Designing a minibinder for Legionella N-acetyltransferase ats1

This site on ats1, an N-acetyltransferase from Legionella, poses a problem of mixed chemistry. Aliphatic and aromatic side chains lie near acidic residues on a helix and basic residues on a loop, so a binder must cover nonpolar surface while accommodating charges of both signs. Every structure and outcome here is computed, and none has been confirmed by experiment.

Target sequence: MQKFVRAATVEDLDFIYSSLQEDLKEQGVLHRFSYSKEDFRKAIFCDNPLAFFLILIMNEQRAGFVNYTMDNRNFTVNFPSKNLYINDLYVKKSYRRMKGATLLMEKIKEIAIKNSCGRIEGFVLADNTVSLAFYQKYMRAKIISDGLHYMRLEVNPSSNAPT

Starting binder, 77 residues: GKVKSTFIDIDNPDPDNPLIRAIFDEDTDELTVYSGDEEVDLDEYYDKLLELRESDPDNAAVYSSLIGAIRLYALFV

Computed backbone of the complex, before any changes:
């Protein structure tokens, strides 16, 4: 079985656009996705992308992706290291149970090291004993829930009228 | 000791099969799910859970918990 991970190029756009919608549907949040394929292309395949994609290849076929960003959040306590944040991790149904997400995460760790990221973070939607065992074993992750709340203030674009 | 596994028991909304047990065997990397006494096929059960989450939203939390565990298994193993 040939399997490897590579950076996405614009030729992967159709795959990414359709596969991300499959992922969001499985997660029950497809209704939150409203961008056209062209809007998506402009956001991702440009000089200053909003996020980065890696493509999982199995037997010369596109089998999955991981979507990530890098940032300097919590700068005060994290300097000089950066953060790599995982937005989405997906493997198409017909390619599952072939350790595809493990290979994607191996590449993510390589990228994090190359970019001086001291941590890899993400939100997890399922939180039970079995899911926790998977996060610990396959991602070597610590679940961080003690003393933390996620805060959000919605910002109305019209309130930012030009000065 | 003798069992190296992680598992959960979940009350099944289906009254004919009142208990769901999901067992992850850390030595073999195998996930097994029982609905009552019967082991389910993970791929078929996963698709059923996706449908149930939509058709039975009052129990969506139960379905989402199982969907998440099976999905993680399917992605990584």
């Amino acid at each position: 079985m040939q399997k490897f991970v590579r950076a996405a190029t614009v030729e992967d756009l159709d795959f990414i656009y359709s596969s991300l919608q499959e992922d969001l549907k499985e997660q029950g949040v497809l209704h939150r996705f409203s961008y056209s394929k062209e809007d998506f292309r402009k956001a991702i395949f440009c000089d200053n992308p909003l996020a980065f994609f890696l493509i999982l290849i199995m037997n010369e076929q596109r089998a999955g992706f991981v979507n990530y960003t890098m940032d300097n959040r919590n700068f005060t306590v994290n300097f000089p290291s950066k953060n790599l944040y995982i937005n989405d991790l997906y493997v198409k149904k017909s390619y599952r149970r072939m350790k595809g997400a493990t290979l994607l995460m191996e590449k993510i760790k390589e990228i994090a090291i190359k970019n001086s990221c001291g941590r890899i973070e993400g939100f997890v939607l399922a939180d039970n004993t079995v899911s926790l065992a998977f996060y610990q074993k396959y991602m070597r992750a610590k679940i961080i829930s003690d003393g933390l709340h996620y805060m959000r203030l919605e910002v109305n674009p019209s309130s930012n009228a030009p000065t | 000791g003798k069992v190296k596994s992680t598992f959960i028991d979940i009350d099944n909304p289906d009254p004919d099969n009142p208990l769901i047990r999901a067992i992850f065997d850390e030595d073999t990397d195998e996930l097994t799910v029982y609905s009552g006494d019967e082991e389910v096929d993970l791929d078929e059960y996963y698709d059923k859970l996706l449908e149930l989450r939509e058709s039975d939203p009052d129990n969506a939390a139960v379905y989402s918990s199982l969907i998440g565990a099976i999905r993680l298994y399917a992605l990584f193993v």

All substitutions are in the binder. Each design is made from, and compared with, the best so far, called the incumbent.

1. Do T6K and G68T increase predicted binding, decrease it or leave it unchanged? It is essentially unchanged. On the first strand, Lys6 keeps threonine's packing against target Thr129 and Ala133 but loses Val130. On the second helix, Thr68 rests against target Ala126, which glycine only grazed. These small shifts may cancel, and the starting design remains the incumbent.

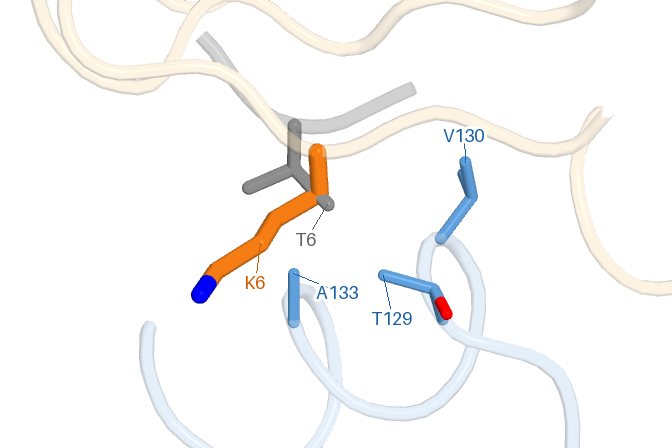
T6K beside target Thr129, Val130 and Ala133, with the old side chain in gray, the new in orange and target residues in blue. In every panel, a dashed line is a polar contact in that particular model; only those that persist from model to model count as bonds in the text.

2. Do I8Y and F24L favour or disfavour binding in the prediction? They do neither. Tyr8 gives up isoleucine's contact with target Asn128. On the second strand, Leu24 keeps target Phe134 and trades Lys137 and Tyr138 for Val130, suggesting that a smaller hydrophobic group can serve here. The incumbent stays.

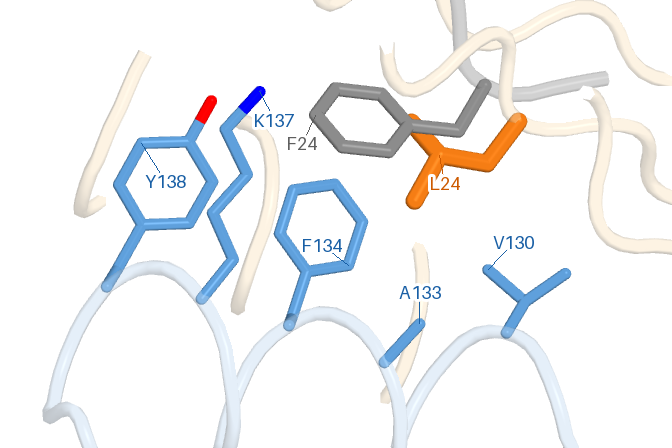
F24L with target Val130, Ala133, Phe134, Lys137 and Tyr138.

3. Is binding predicted to survive Y46F and L75G intact? Yes, at about the same level. On the first helix, Phe46 replaces tyrosine's hydrogen bond to target Glu26 with packing. On the second, Gly75 loses leucine's contact with target Val91, but its backbone still bonds to Ala101 and adds Gly100. Neither the hydroxyl nor the leucine side chain appears essential. Neither substitution is kept.

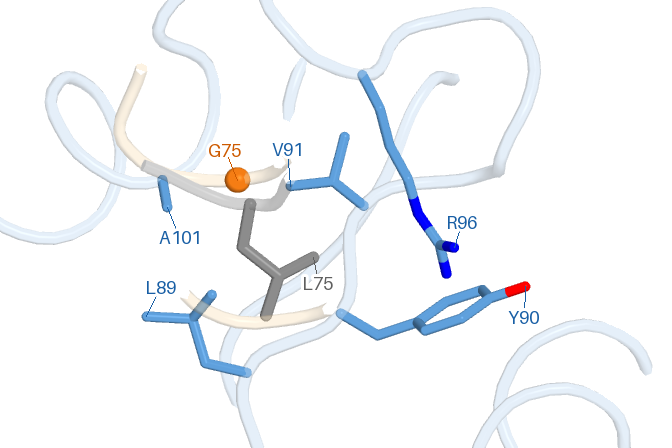
L75G with target Leu89, Tyr90, Val91, Arg96 and Ala101.

4. What verdict describes the predicted effect of T6W and L72K on binding? None. Trp6 retains only target Ala133 from threonine's contacts. On the second helix, Lys72 lies against target Ser131, Phe134 and Tyr135 as leucine did, and adds a salt bridge to Asp127. Its hydrocarbon stem probably stands in for leucine, but the incumbent holds.

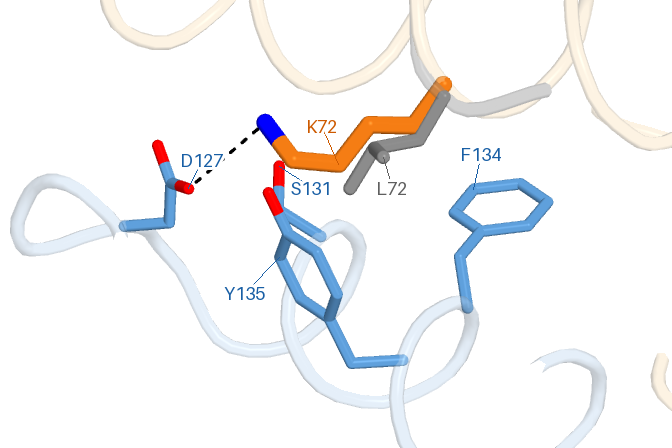
L72K with target Asp127, Ser131, Phe134 and Tyr135.

5. Is the design with F24G and L75N predicted to outperform the incumbent? No, it underperforms and is dropped. Gly24 loses all of the ring's packing against target Phe134, Lys137 and Tyr138. Asn75 preserves the contact with target Val91 and the backbone bond to Ala101. The missing ring is the likelier cause, though the pair cannot be separated.

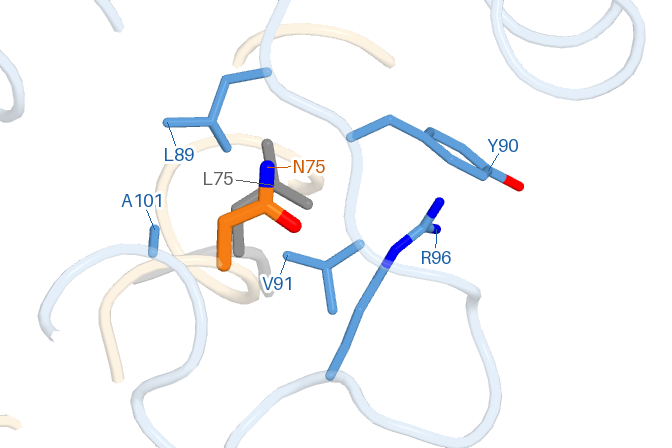
L75N with target Leu89, Tyr90, Val91, Arg96 and Ala101.

6. Are F76L and V77E favourable or unfavourable for predicted binding? They are strongly unfavourable, and no reliable complex emerges. In the incumbent, Phe76 ends the second helix among target Leu89, Ala101, Thr102, Met105, Tyr138 and Met139, while the terminal Val77 leans on Tyr138. Leucine may underfill this pocket, and glutamate would bring charge to its rim. Both are discarded.

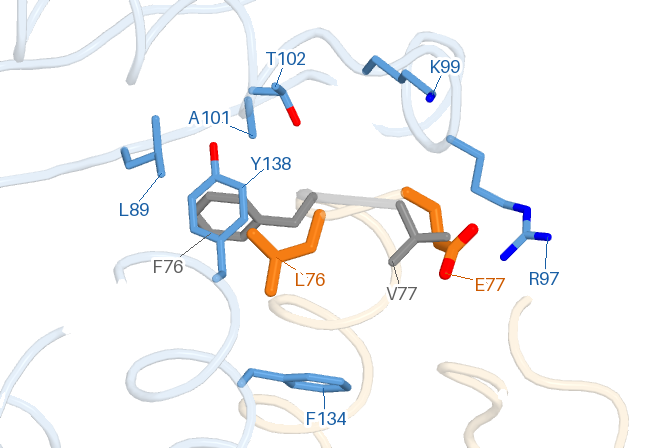
F76L and V77E with target Leu89, Ala101, Thr102, Phe134 and Tyr138.

7. With R53V and A74D, does predicted binding rise, fall or hold? It falls. Arg53, on the first helix, hydrogen bonds to the backbone of target Lys25 and Glu26, which valine cannot do. Asp74 keeps alanine's contacts with target Arg96 and Arg97 and adds a salt bridge to the latter. That gain apparently fails to offset the losses, which include binder Ser65's hydrogen bond to target Asn128. The incumbent stays.

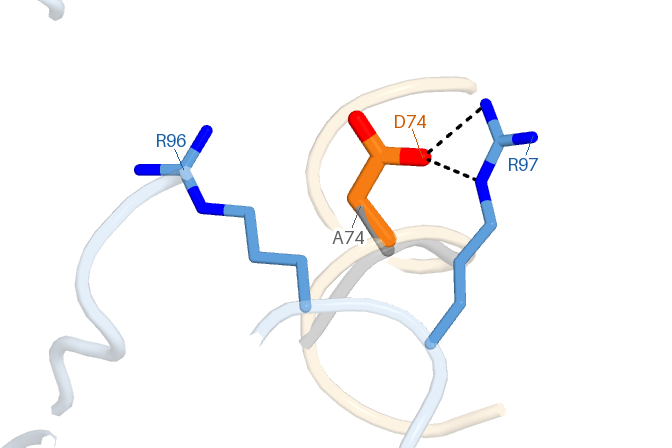
A74D with target Arg96 and Arg97.

8. Are I8N and I67N expected to help or hinder binding? They hinder it severely, leaving no dependable pose, and are dropped. Ile8 lay against target Asn128, and Ile67, on the second helix, only brushed target Glu26. Such modest contacts do not explain the result. Making both isoleucines polar might instead disturb the binder's own fold.

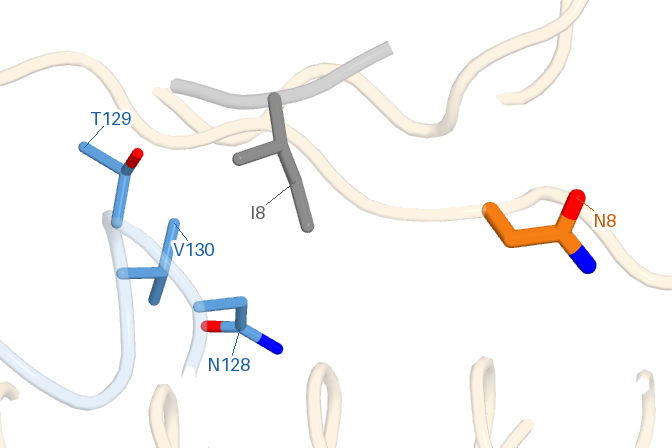
I8N, laid onto the earlier design's pose, with target Asn128, Thr129 and Val130.

9. Does predicted binding come through R71D and A74Q intact? No, it weakens drastically, and the binder's placement becomes uncertain. Arg71, on the second helix, formed a salt bridge with target Asp23 and a hydrogen bond to the Leu89 backbone. Aspartate would put like charges together, a plausible cause, though glutamine might also disrupt Ala74's fit against target Arg96 and Arg97. The incumbent stands.

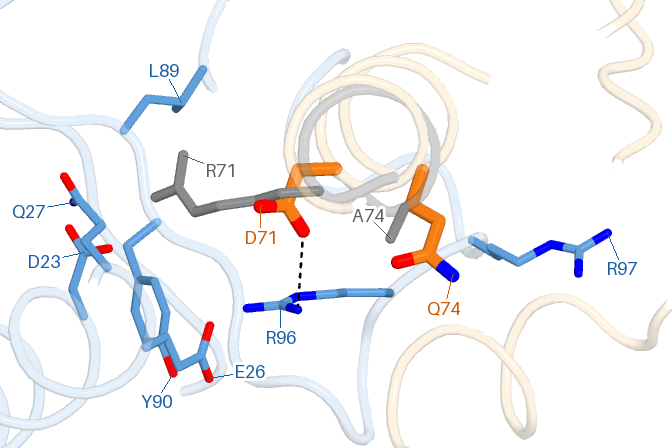
R71D and A74Q with target Asp23, Glu26, Leu89, Arg96 and Arg97.

10. What is the predicted consequence of F24I, R53K and S65K for binding? Decline. Of the ring's partners, Ile24 keeps only target Phe134. Lys53 bonds to the backbone of target Gln27 instead of Lys25 and Glu26. On the second helix, Lys65 retains a backbone bond to target Asn128 but loses serine's side-chain bond. Any of these could contribute, and none is kept.

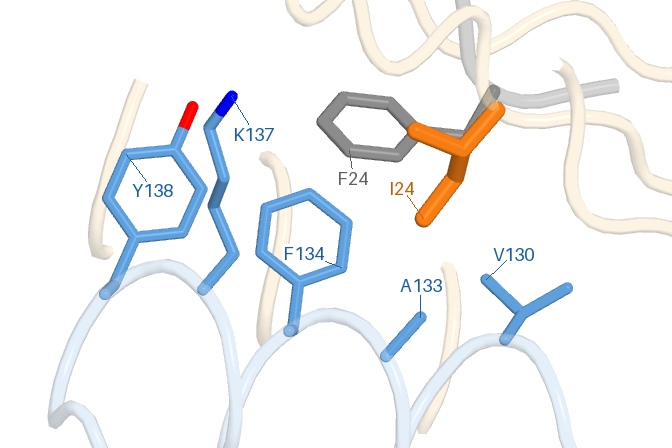
F24I with target Val130, Ala133, Phe134, Lys137 and Tyr138.

11. Does the design with K4E and I8P beat the incumbent in predicted binding? Yes, and it becomes the incumbent. Glu4 just grazes target Thr129 and Val130, where lysine made no lasting contact, and Pro8 leaves target Asn128. The first strand apparently shifts, with binder Val3 taking over from Thr6 against target Thr129, Val130 and Ala133. A similar shift brought no gain in design 2, so contacts alone do not explain this one.

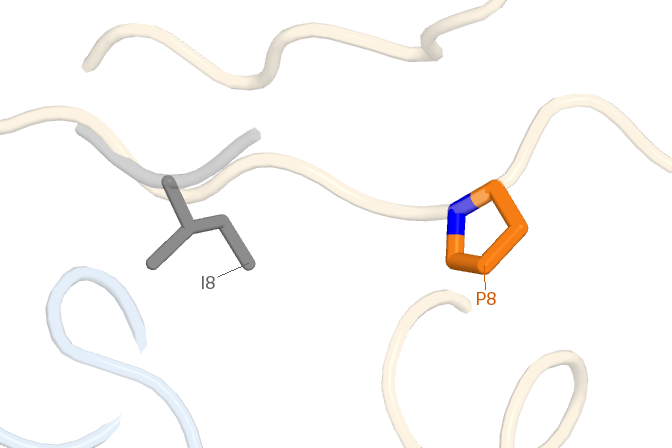
I8P, with the old binder laid onto the new pose and no target residue near enough to draw.

12. Are V3L, L42P and A74F favourable for predicted binding? They look neutral. Leu3 only skims target Val130 and Ala133, where valine packed. Pro42, on the first helix, loses a faint contact with target Arg97. Phe74 repeats alanine's contacts with target Arg96 and Arg97, so there seems to be room for bulk here. The incumbent is unchanged.

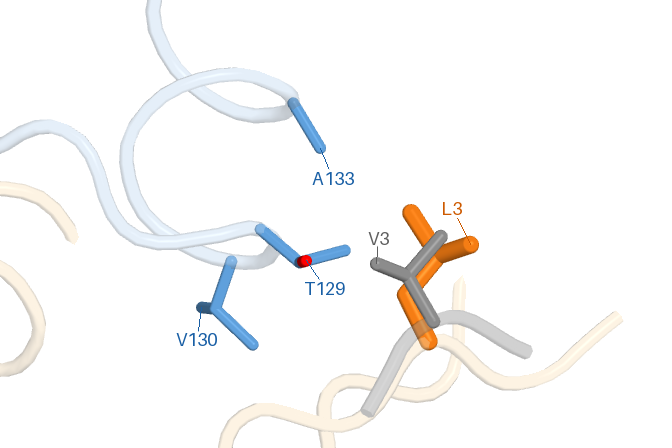
V3L with target Thr129, Val130 and Ala133.

13. Do D29F and R71F raise predicted binding, lower it or leave it alone? They raise it, and both are carried forward. On the third strand, Phe29 packs against target Lys137 and Tyr138, replacing aspartate's salt bridge and hydrogen bond. Phe71 gives up salt bridges to target Asp23 and Glu26 to lie against Tyr90 and Arg96. The rings may benefit from covering aromatic faces and the hydrocarbon stems of basic residues, though neither earns credit alone.

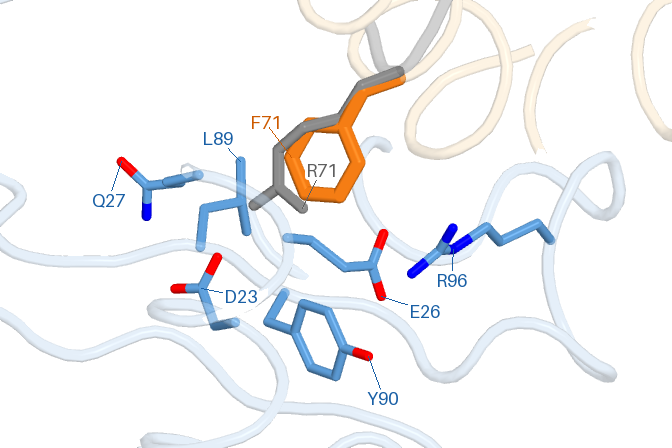
R71F with target Asp23, Glu26, Tyr90 and Arg96.

14. Does the prediction favour or disfavour V3I and F29L? It disfavours them. Ile3 keeps target Thr129 and swaps Val130 for Ala133. Leu29 holds target Tyr138 but loses Lys137, and binder Val77 also parts from Tyr138. A ring at position 29 may span this surface better than leucine does. The incumbent stays.

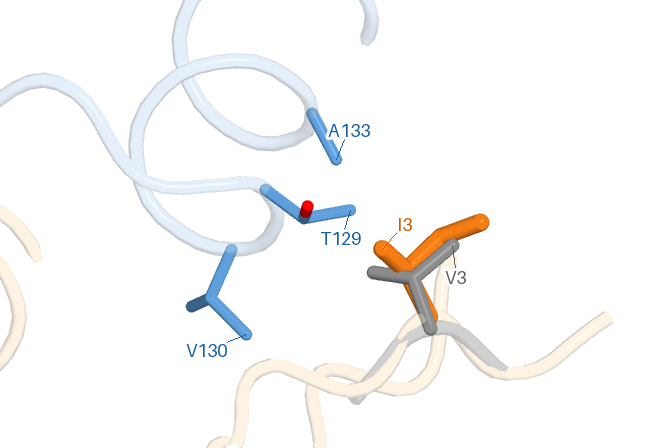
V3I with target Thr129, Val130 and Ala133.

15. Is binding expected to withstand E4K and L42I? No, it weakens, and both are dropped. Lys4 grazes target Thr129 and Val130 just as glutamate did, and Ile42, like leucine, scarcely reaches target Arg97. The contacts offer no explanation. Together with design 11, this hints that glutamate suits position 4 better than lysine, but neither design isolates it.

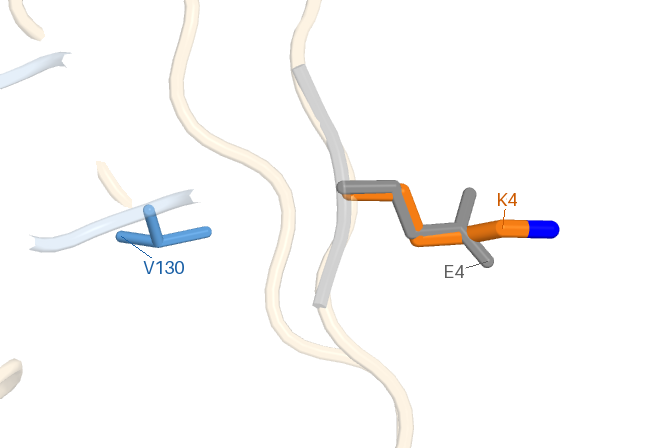
E4K with target Val130.

16. Which word sums up predicted binding after L75D and F76S? Collapse. No trustworthy pose remains, and the incumbent stands. Leu75 lay against target Leu89, Val91, Arg96 and Ala101, while Phe76 filled the adjoining pocket. Aspartate would bring charge to a largely nonpolar surface, and serine would probably leave the pocket empty.

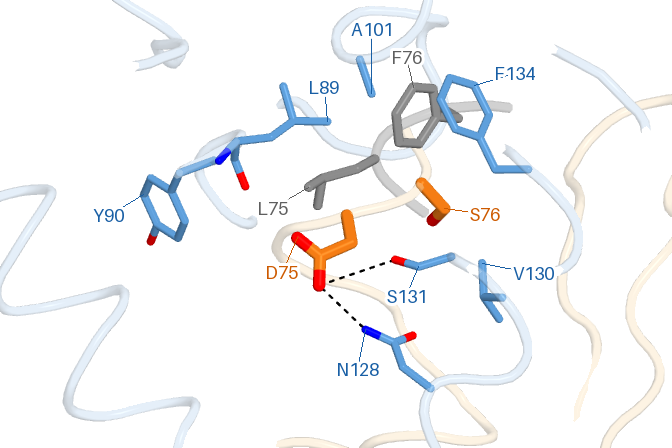
L75D and F76S with target Leu89, Tyr90, Ala101 and Phe134.

17. Is the design with Y46F, F71R and L75G predicted to surpass the incumbent? Yes, and it takes over. Phe46 trades a hydrogen bond to target Glu26 for packing on Glu26 and Lys93, and binder Asp43 gains a salt bridge to Lys93. Arg71 leaves target Tyr90 and restores salt bridges to Asp23 and Glu26, despite lying near the positive Arg96. Gly75 keeps only the backbone bond to target Ala101. Y46F and L75G were neutral in design 3, so the arginine may drive the gain, but the background also differs.

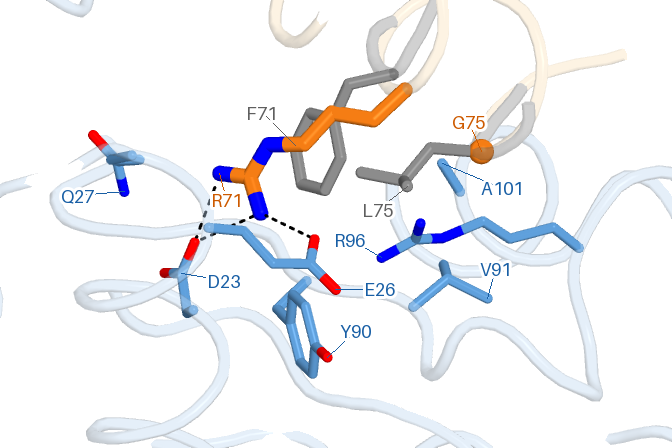
L75G and F71R with target Asp23, Glu26, Tyr90, Val91, Arg96 and Ala101.

18. Are R53H, S65K and L72R favourable or unfavourable for modelled binding? They are very unfavourable, yielding no credible complex, and are discarded. At stake are Arg53's bonds to the backbone of target Lys25 and Glu26, Ser65's bonds to target Asp127 and Asn128, and Leu72's packing on target Ser131, Phe134 and Tyr135. Lysine was tolerated at position 72, so positive charge there is unlikely to be the whole explanation.

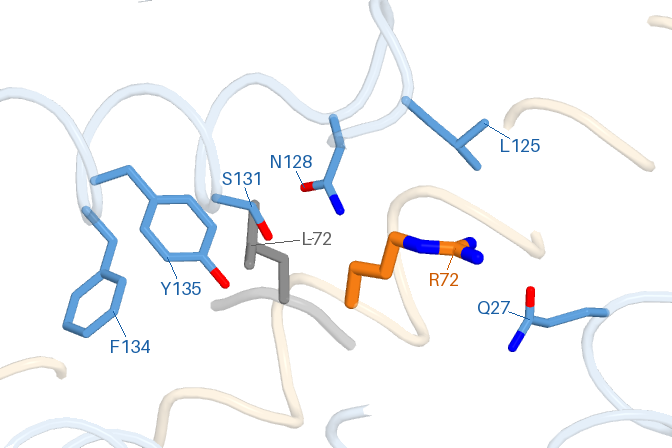
L72R with target Asn128, Ser131, Phe134 and Tyr135.

19. Is predicted binding increased, decreased or unchanged by F46V and R71H? It is decreased. Val46 loses the ring's contacts with target Glu26 and Lys93, and binder Asp43 loses its salt bridge to Lys93. His71 hydrogen bonds to target Glu26 and Arg96 but forms neither of arginine's salt bridges. Shorter reach at both positions may be responsible, and the incumbent stays.

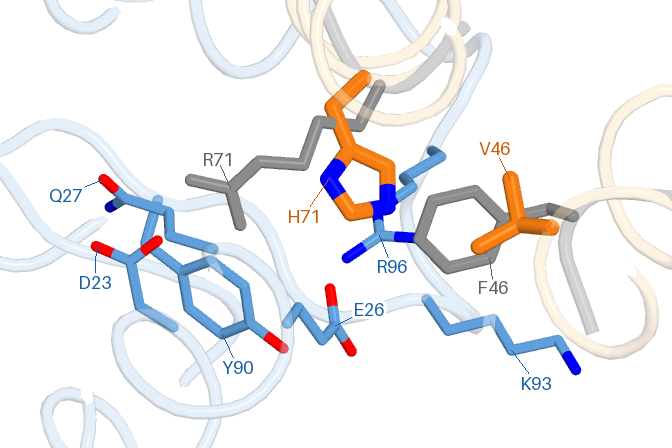
R71H and F46V with target Asp23, Glu26, Lys93 and Arg96.

The best overall is design 17, which carries K4E, I8P, D29F, Y46F and L75G. It is predicted to bind far better than the start, with a confidently modelled interface.

Final binder: GKVESTFPDIDNPDPDNPLIRAIFDEDTFELTVYSGDEEVDLDEYFDKLLELRESDPDNAAVYSSLIGAIRLYAGFV

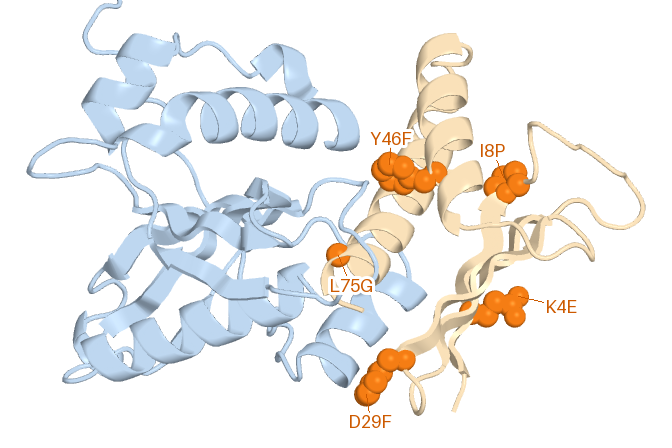
The final complex, with the target in pale blue, the binder in pale orange and side chains that differ from the start as orange spheres.

What does this target want from a binder? Although no substitution was tested alone, the predictions favour an aromatic anchor, Phe76, in the pocket lined by target Ala101, Thr102, Met105, Phe134, Tyr138 and Met139. Around it they favour nonpolar cover: binder Phe24 and Leu72 on target Phe134, and binder Phe29 and Val77 on target Tyr138. Positions 74 and 75 contribute backbone hydrogen bonds, and glycine suffices at 75.

On the polar side, they favour binder Arg71 facing target Asp23 and Glu26, though phenylalanine also works by packing differently. They also favour binder Arg53 reaching the target backbone, a ring at position 46, binder Asp43 and Asp47 beside target Lys93, and binder Ser65 bonding to target Asp127 and Asn128. Glu4 and Pro8 are preferred for reasons that remain unclear.

The predictions argue against shrinking Phe76, stripping the side chain from position 24, replacing Arg53, making Ile8 and Ile67 polar together, or placing acids at positions 71, 75 or 77.